# Swapping side chains on a minibinder for a cellobiose-specific IIA protein

The target was the cellobiose-specific IIA component of the PTS system from an unclassified Spiroplasma.

Target sequence: MDWEAISFGIITSTASAKSNAFKAIEAAKSKDFNLSNSLIETAKSELSSARKFHMDVVAKEANKEKVEYSVLYIHAEDSLTSAEVIIQLSVQIIDIWKDKK

Starting binder sequence: DNHPLSLSEIIREFRRIILDIFADGGNSIGSLDDALEFFRKVKEEFRKEFEDYLEEEEDDDDDDELDDLEDFFNSLDDKFSALEELLESWKDNQ

Folding the sequences together gives this model.
């Protein structure tokens, strides 16, 4: 299993997820809730893909494989963490705009 | 000392802490002010957990791992600060 490819998979999927979550918020602010819902579902799907790549990292560590490219892995971990937070916040923020009178 | 965690295990532990905070408090967000206040609490609790870890490890034998953890913290803190600025921008346009 290519450790570097797994880390880049996490990074690219989370970058796209974050971008789509921010776009979903902007769509909700503009009251385009159909677009907002589509974008947030895309972001959730991309986060799910990043989690699958991350599970491959967890499996490598459980099998005592060397952790390669620690700088790249740190970046992958912080990208996954921030994407998790951003998407959870984005769902709540979108709900705020939906309820705005 | 006699149970050292790998760098990736430490990072995953910090991620778990952040996500647990969101699981405890994320459903109470009813306004952009609430979201901003909640996000600031997440940053503060994360920093406190990281600082507590550093105090336990301050005389540790691997400065390179501590530098990598600081890089993780700083990179994540930068991303959270960018999100905080965006939330403030949305609040100002309310």
């Amino acid at each position: 299993m290519d450790w570097e490819a797994i880390s880049f998979g996490i990074i690219t999927s989370t970058a796209s997820a974050k971008s789509n979550a921010f776009k979903a918020i902007e769509a909700a602010k503009s009251k385009d809730f159909n677009l907002s819902n589509s974008l947030i579902e895309t972001a959730k799907s991309e986060l799910s893909s990043a989690r699958k790549f991350h599970m491959d990292v967890v499996a490598k560590e459980a099998n005592k494989e060397k952790v390669e490219y620690s700088v790249l892995y740190i970046h992958a971990e912080d990208s996954l963490t921030s994407a998790e937070v951003i998407i959870q916040l984005s769902v709540q923020i979108i709900d705020i705009w939906k309820d705005k009178k | 000392d006699n149970h050292p965690l790998s760098l990736s295990e430490i990072i995953r532990e910090f991620r778990r802490i952040i996500l647990d905070i969101f699981a405890d408090g994320g459903n109470s967000i009813g306004s952009l002010d609430d979201a901003l206040e909640f996000f600031r609490k997440v940053k503060e609790e994360f920093r406190k957990e990281f600082e507590d870890y550093l105090e336990e490890e301050e005389d540790d034998d691997d400065d390179d791992e501590l530098d990598d953890l600081e890089d993780f913290f700083n990179s994540l803190d930068d991303k959270f600060s960018a999100l905080e600025e965006l939330l403030e921008s949305w609040k100002d346009n309310q």

All structures and binding outcomes here were predicted by computation, and none was measured in an assay.

## Trial 1: I29→M

Binder I29, in a loop, only grazed target Q92 and I96. I29→M appeared detrimental to predicted binding, so the starting design remained the parent, the best design so far. The variant had no reliable placement on the target, a setback that such light contacts did not explain.

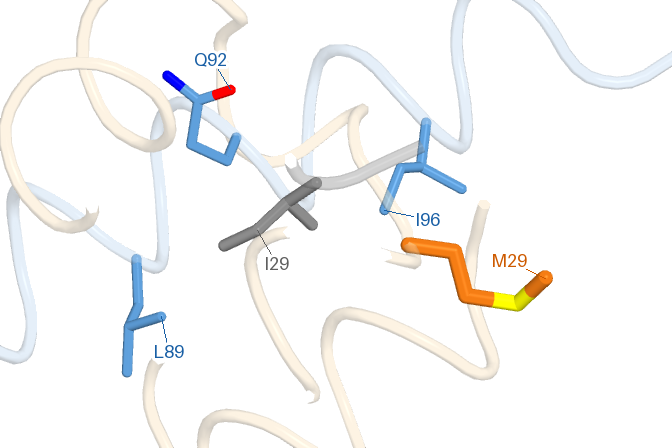
I29→M, overlaid on the parent's pose near target L89, Q92 and I96, with the old side chain gray, the new one orange and target residues blue. Each close-up shows one of several predicted models, with close polar atoms joined by dashes; only those that persist from model to model count as bonds in the text.

## Trial 2: R15→A + L83→R

Binder R15, in helix 1, lay against target L80 and T81, and L83, in helix 3, against target I86 and L89. If tested, the pair would be expected to trail the parent. No dependable pose emerged. Alanine removed most of a contacting side chain and arginine brought charge to a hydrophobic patch, so either could have been responsible.

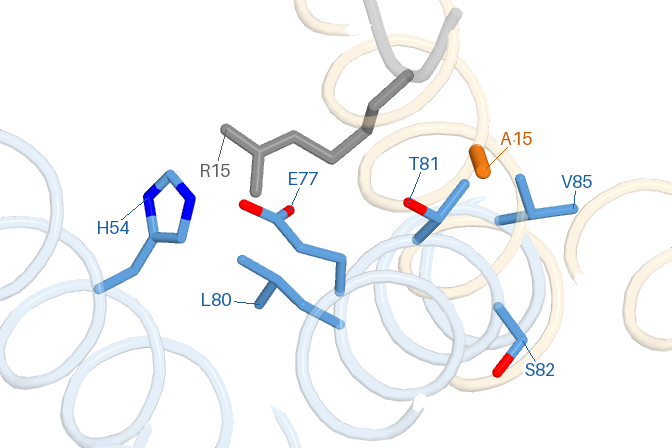
R15→A, overlaid on the parent's pose near target H54, E77, L80 and T81.

## Trial 3: L32→Q + F38→I

In helix 2, binder L32 nestled against target I93, I96 and W97, while F38 had no consistent partner on the target. Predicted affinity decreased relative to the parent, and the binding position became uncertain. Glutamine's polar amide probably suited that greasy patch poorly, though shrinking F38 might also have disturbed the binder's own fold.

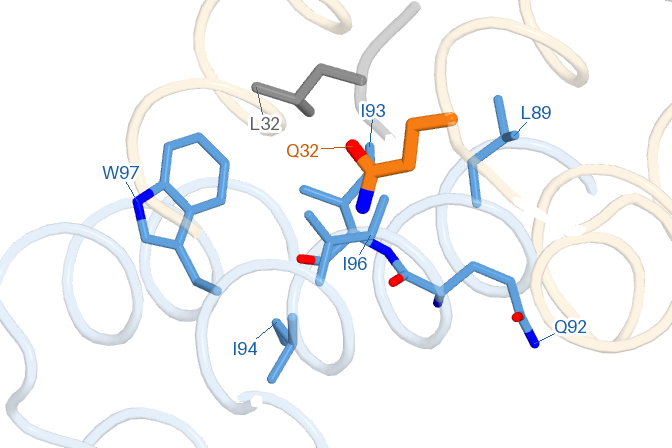
L32→Q, overlaid on the parent's pose near target I93, I96 and W97.

## Trial 4: R12→I + F80→M

Binder R12 rested on target H54 and V58 and formed a salt bridge with target E61. Binder F80, in helix 3, covered target V85. The variant behaved as a compromised binder in the prediction, without a settled pose. Isoleucine could not keep the salt bridge and methionine lacked the flat ring, but their effects could not be separated.

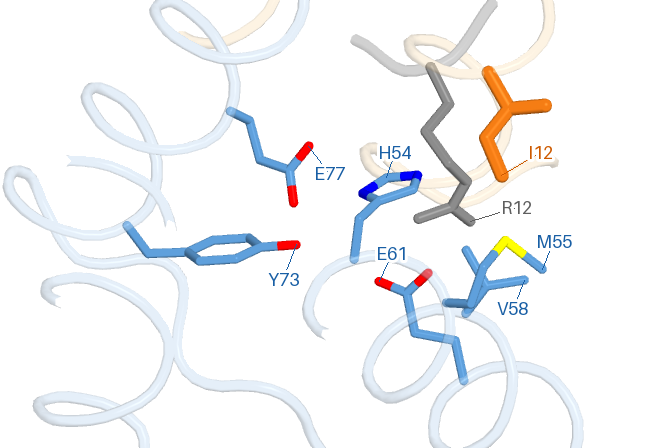
R12→I with target H54, V58 and E61.

## Trial 5: I18→V

Binder I18, in helix 1, brushed target T81 and V85. I18→V appeared harmful to predicted binding and left the docking in doubt. Valine is just one carbon smaller, so I18 may have supported neighboring side chains more than its faint target contacts suggested.

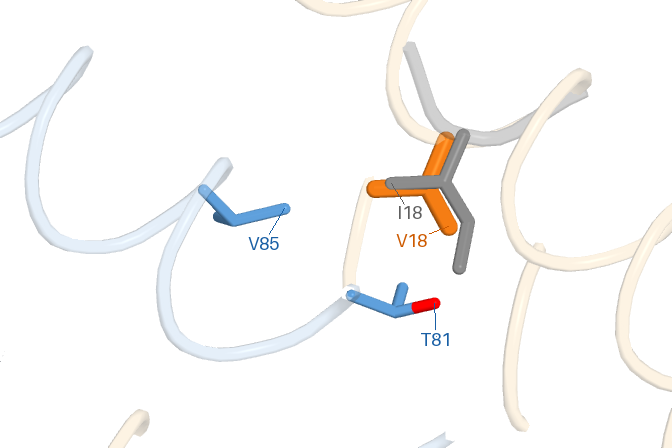
I18→V with target T81 and V85.

## Trial 6: L87→K

Binder L87, in helix 3, sat against target I93. In a test, L87→K should come out behind the parent, according to the prediction. The variant found no convincing pose, plausibly because burying lysine's charge against isoleucine would strip away its water without offering an acidic partner.

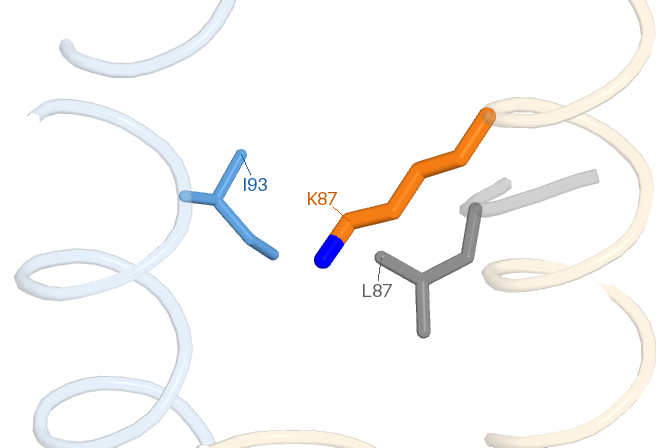
L87→K, overlaid on the parent's pose beside target I93.

## Trial 7: L32→F + D68→N

Binder L32 contacted target I93, I96 and W97, and D68, in helix 3, contacted target I74. Predicted affinity increased greatly, and this variant became the parent.

Both new residues kept the same partners, and binder R15 gained a hydrogen bond to target T81. Phenylalanine may have filled the hydrophobic patch more fully, while asparagine removed a charge beside a nonpolar side chain. Neither swap was tried alone, so the credit belonged to the pair.

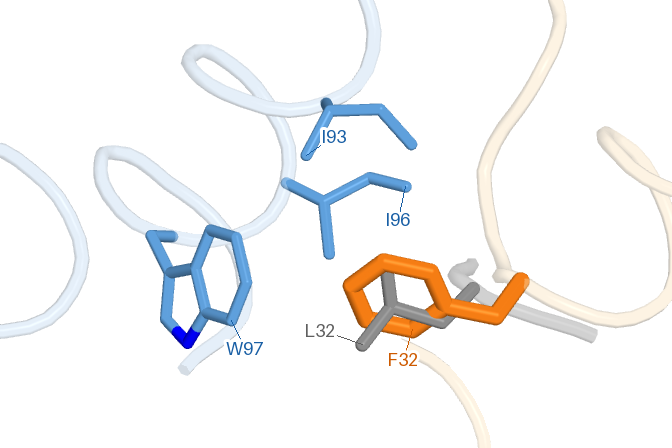
L32→F with target I93, I96 and W97.

## Trial 8: I29→V + N93→I

In the new parent, binder I29 leaned on target Q92, and binder N93, late in helix 3, just reached target K29. The variant was modelled as a severely compromised binder, with no trustworthy pose, and the parent stayed. One swap shortened a loop side chain and the other put a hydrophobic group near a lysine, but these modest contacts did not account for so large a fall.

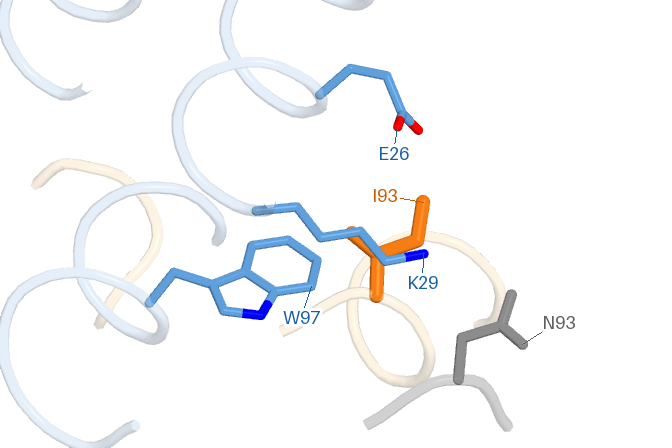
N93→I, overlaid on the parent's pose near target E26, K29 and W97.

## Trial 9: F80→L

Binder F80 lay over target V85. F80→L appeared highly detrimental to predicted binding, and no clear pose remained. Since leucine is also hydrophobic, the ring's size and shape probably mattered. That reading also fitted the methionine in trial 4, although a second swap had accompanied it.

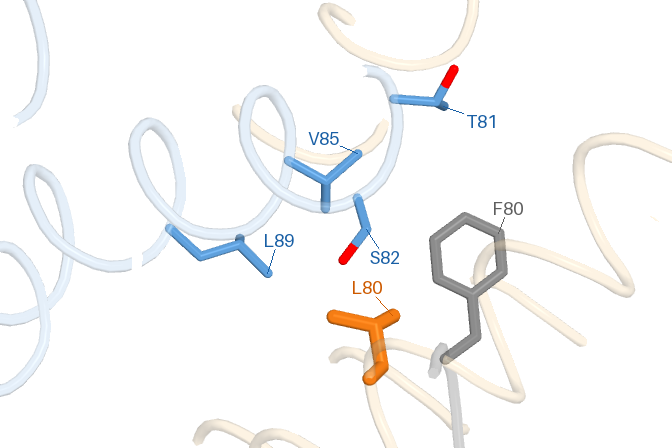
F80→L with target T81, S82, V85 and L89.

## Trial 10: I18→V + F72→Y

Binder I18 still skimmed target T81 and V85, while F72, in helix 3, rested against target E77 and D78. If tested, this pair would be expected to finish far behind the parent. Its placement was unresolved. I18→V had already been unfavorable alone in the starting design, so the tyrosine's share of the loss was unclear.

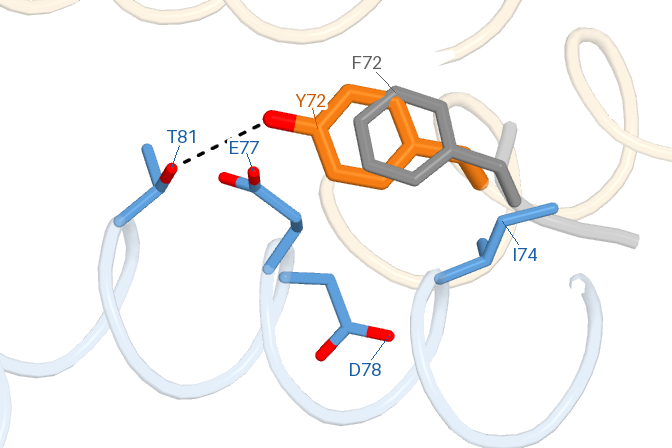
F72→Y with target I74, E77, D78 and T81.

## Trial 11: G26→L

Binder G26, toward the end of helix 1, made only glancing contact with target Q92. Computed affinity increased with G26→L, and the variant became the parent.

Leucine packed against target Q88 and Q92, while binder F39 loosened its contact with target V85. The new side chain probably covered the nonpolar stems of the glutamines, which glycine could not do. Leucine also favors a helix more than glycine does and may have steadied this segment.

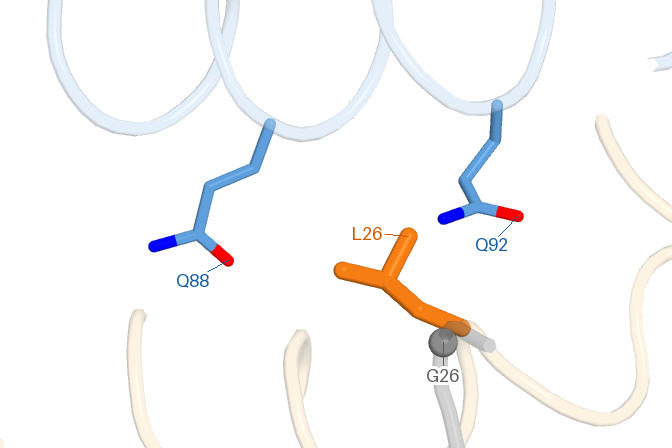
G26→L with target Q88 and Q92.

## Trial 12: I29→V

Binder I29 now lightly touched target Q92 and I96. The variant behaved about like the parent in the prediction, and the swap was not kept.

Valine packed against target Q92 and hydrogen-bonded to it through the backbone. This loop position seemed to accept a short, branched side chain more readily than the flexible methionine of trial 1. The result also cast suspicion on N93→I in trial 8, though the parent had changed since then.

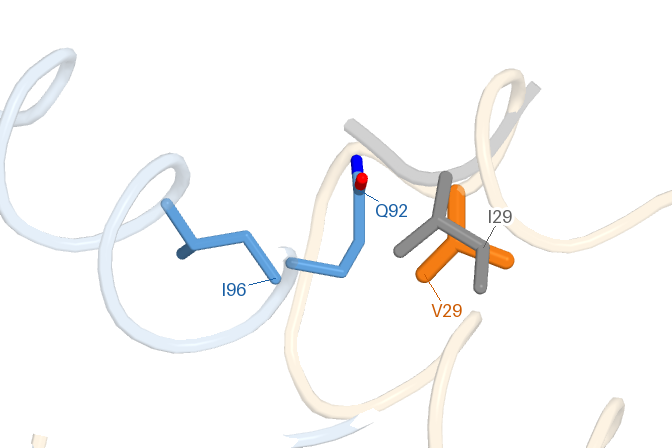
I29→V with target Q92 and I96.

## Trial 13: F39→L

Binder F39, in helix 2, sat at the fringe of target V85. F39→L appeared detrimental to predicted binding and was dropped.

Leucine made no lasting target contact, and the interface shifted elsewhere. Binder R15 gained a salt bridge to target E84 but lost its hydrogen bond to the backbone of target E77, and binder S6 lost one to target E61. Binder S8 and W90 picked up packing on target Y69 and W97, respectively. Such distant changes suggested that the ring had helped position the binder's helices.

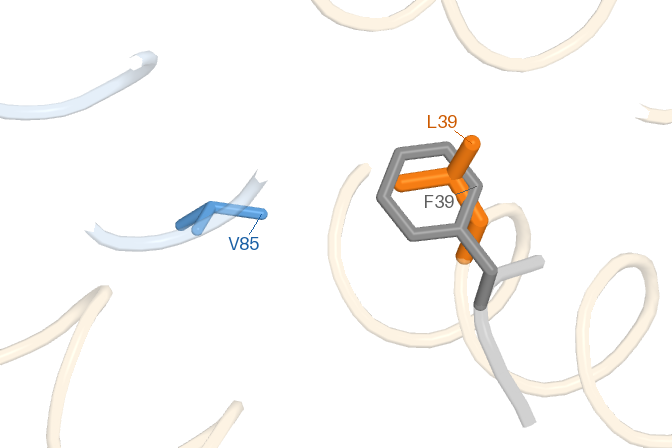
F39→L with target V85.

## Trial 14: F22→G

Binder F22, in helix 1, spanned target V85, Q88 and L89. By the prediction, F22→G should come out far behind the parent in a test. No credible pose survived. Removing the ring probably left a cavity over the target's hydrophobic side chains, and glycine may also have weakened the helix.

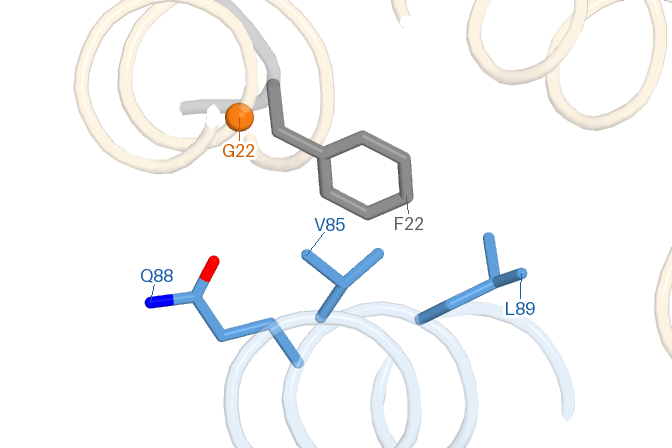
F22→G with target V85, Q88 and L89.

## Trial 15: F72→Y + K79→D

Binder F72 lay against target E77 and D78. Binder K79, also in helix 3, formed a salt bridge with target D78 and touched target S82. Predicted affinity fell sharply, and the parent was retained.

Y72 kept the ring's contacts and hydrogen-bonded to target T81, while D79 formed a salt bridge with target K18 and a hydrogen bond to target S82. However, the bridge to target D78 was gone, and binder R15 lost its packing on target L80 and its hydrogen bonds to target T81 and the E77 backbone.

Tyrosine may have competed with R15, or aspartate may have been repelled by target D78. Whichever mattered more, the new polar contacts did not appear to repay the losses.

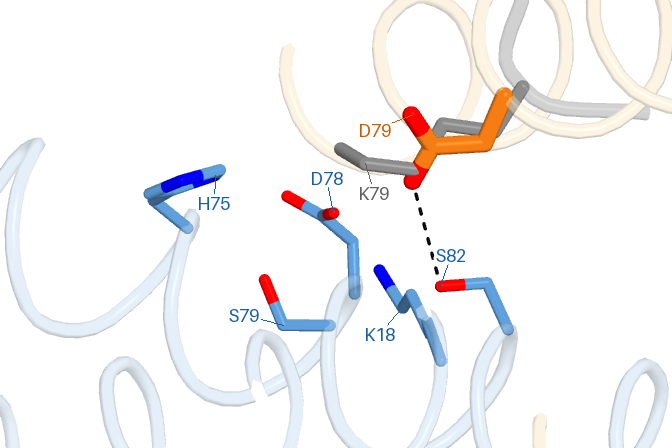
K79→D with target K18, D78 and S82.

## Trial 16: G30→K + D71→L

Binder G30, in the loop, was barely within reach of target I96, and D71, in helix 3, scarcely met target I74. The variant behaved as an improved binder in the prediction and became the parent.

L71 packed against target V71 and I74, whereas K30 remained at the margin of target I96. Binder Q94 gained contact with target W97, and binder R15 lost its hydrogen bond to the backbone of target E77. Replacing a carboxylate with leucine beside hydrophobic residues offered the likeliest explanation, though neither swap was isolated.

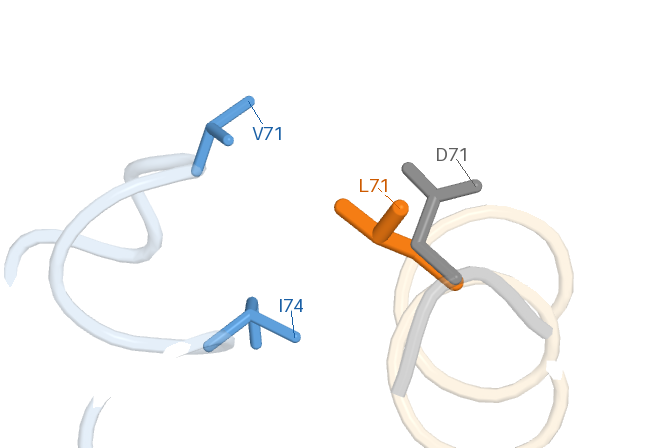
D71→L with target V71 and I74.

## What the predictions favored

The best design came from trial 16 and carried G26→L + G30→K + L32→F + D68→N + D71→L. It was predicted to bind far better than the starting design, with a confidently modelled interface.

Final binder sequence: DNHPLSLSEIIREFRRIILDIFADGLNSIKSFDDALEFFRKVKEEFRKEFEDYLEEEEDDDDDDELDNLELFFNSLDDKFSALEELLESWKDNQ

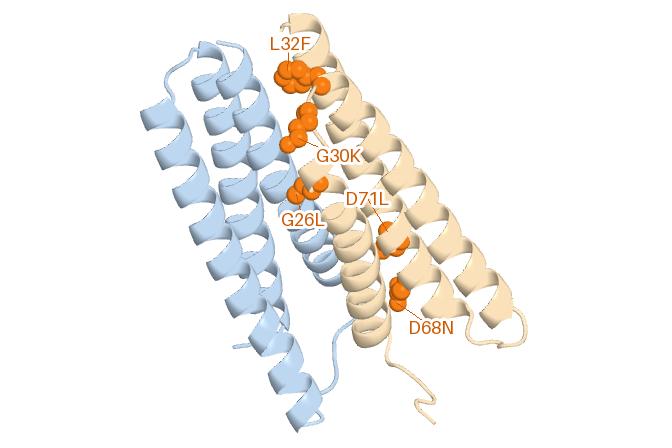
The whole final complex, with the target pale blue, the binder pale orange and side chains that differ from the start as orange spheres.

The predictions favored broad nonpolar coverage of the target helix bearing V85, L89 and I93. Binder F22 and F80 supplied aromatic rings around target V85, binder L83 and L87 covered target I86, L89 and I93, and binder F32 met target I93, I96 and W97. Binder W90, never varied, extended this surface to target F22 and I25. At the edges, leucine at binder position 26 suited target Q88 and Q92, and leucine at 71 fitted against target V71 and I74.

The target's acidic residues were matched by long, basic side chains: binder R12 with target E61, binder R15 with target E77, and binder K79 with target D78. Every variant that replaced one of these was predicted to bind worse, though each carried a second swap.

The predictions argued against shrinking binder F22 or F80, or even the lightly contacting I18 and F39. They also disfavored lysine at 87 and methionine at 29. With less certainty, because the swaps came in pairs, they discouraged polar or charged groups at binder positions 32 and 83, tyrosine at 72 and isoleucine at 93.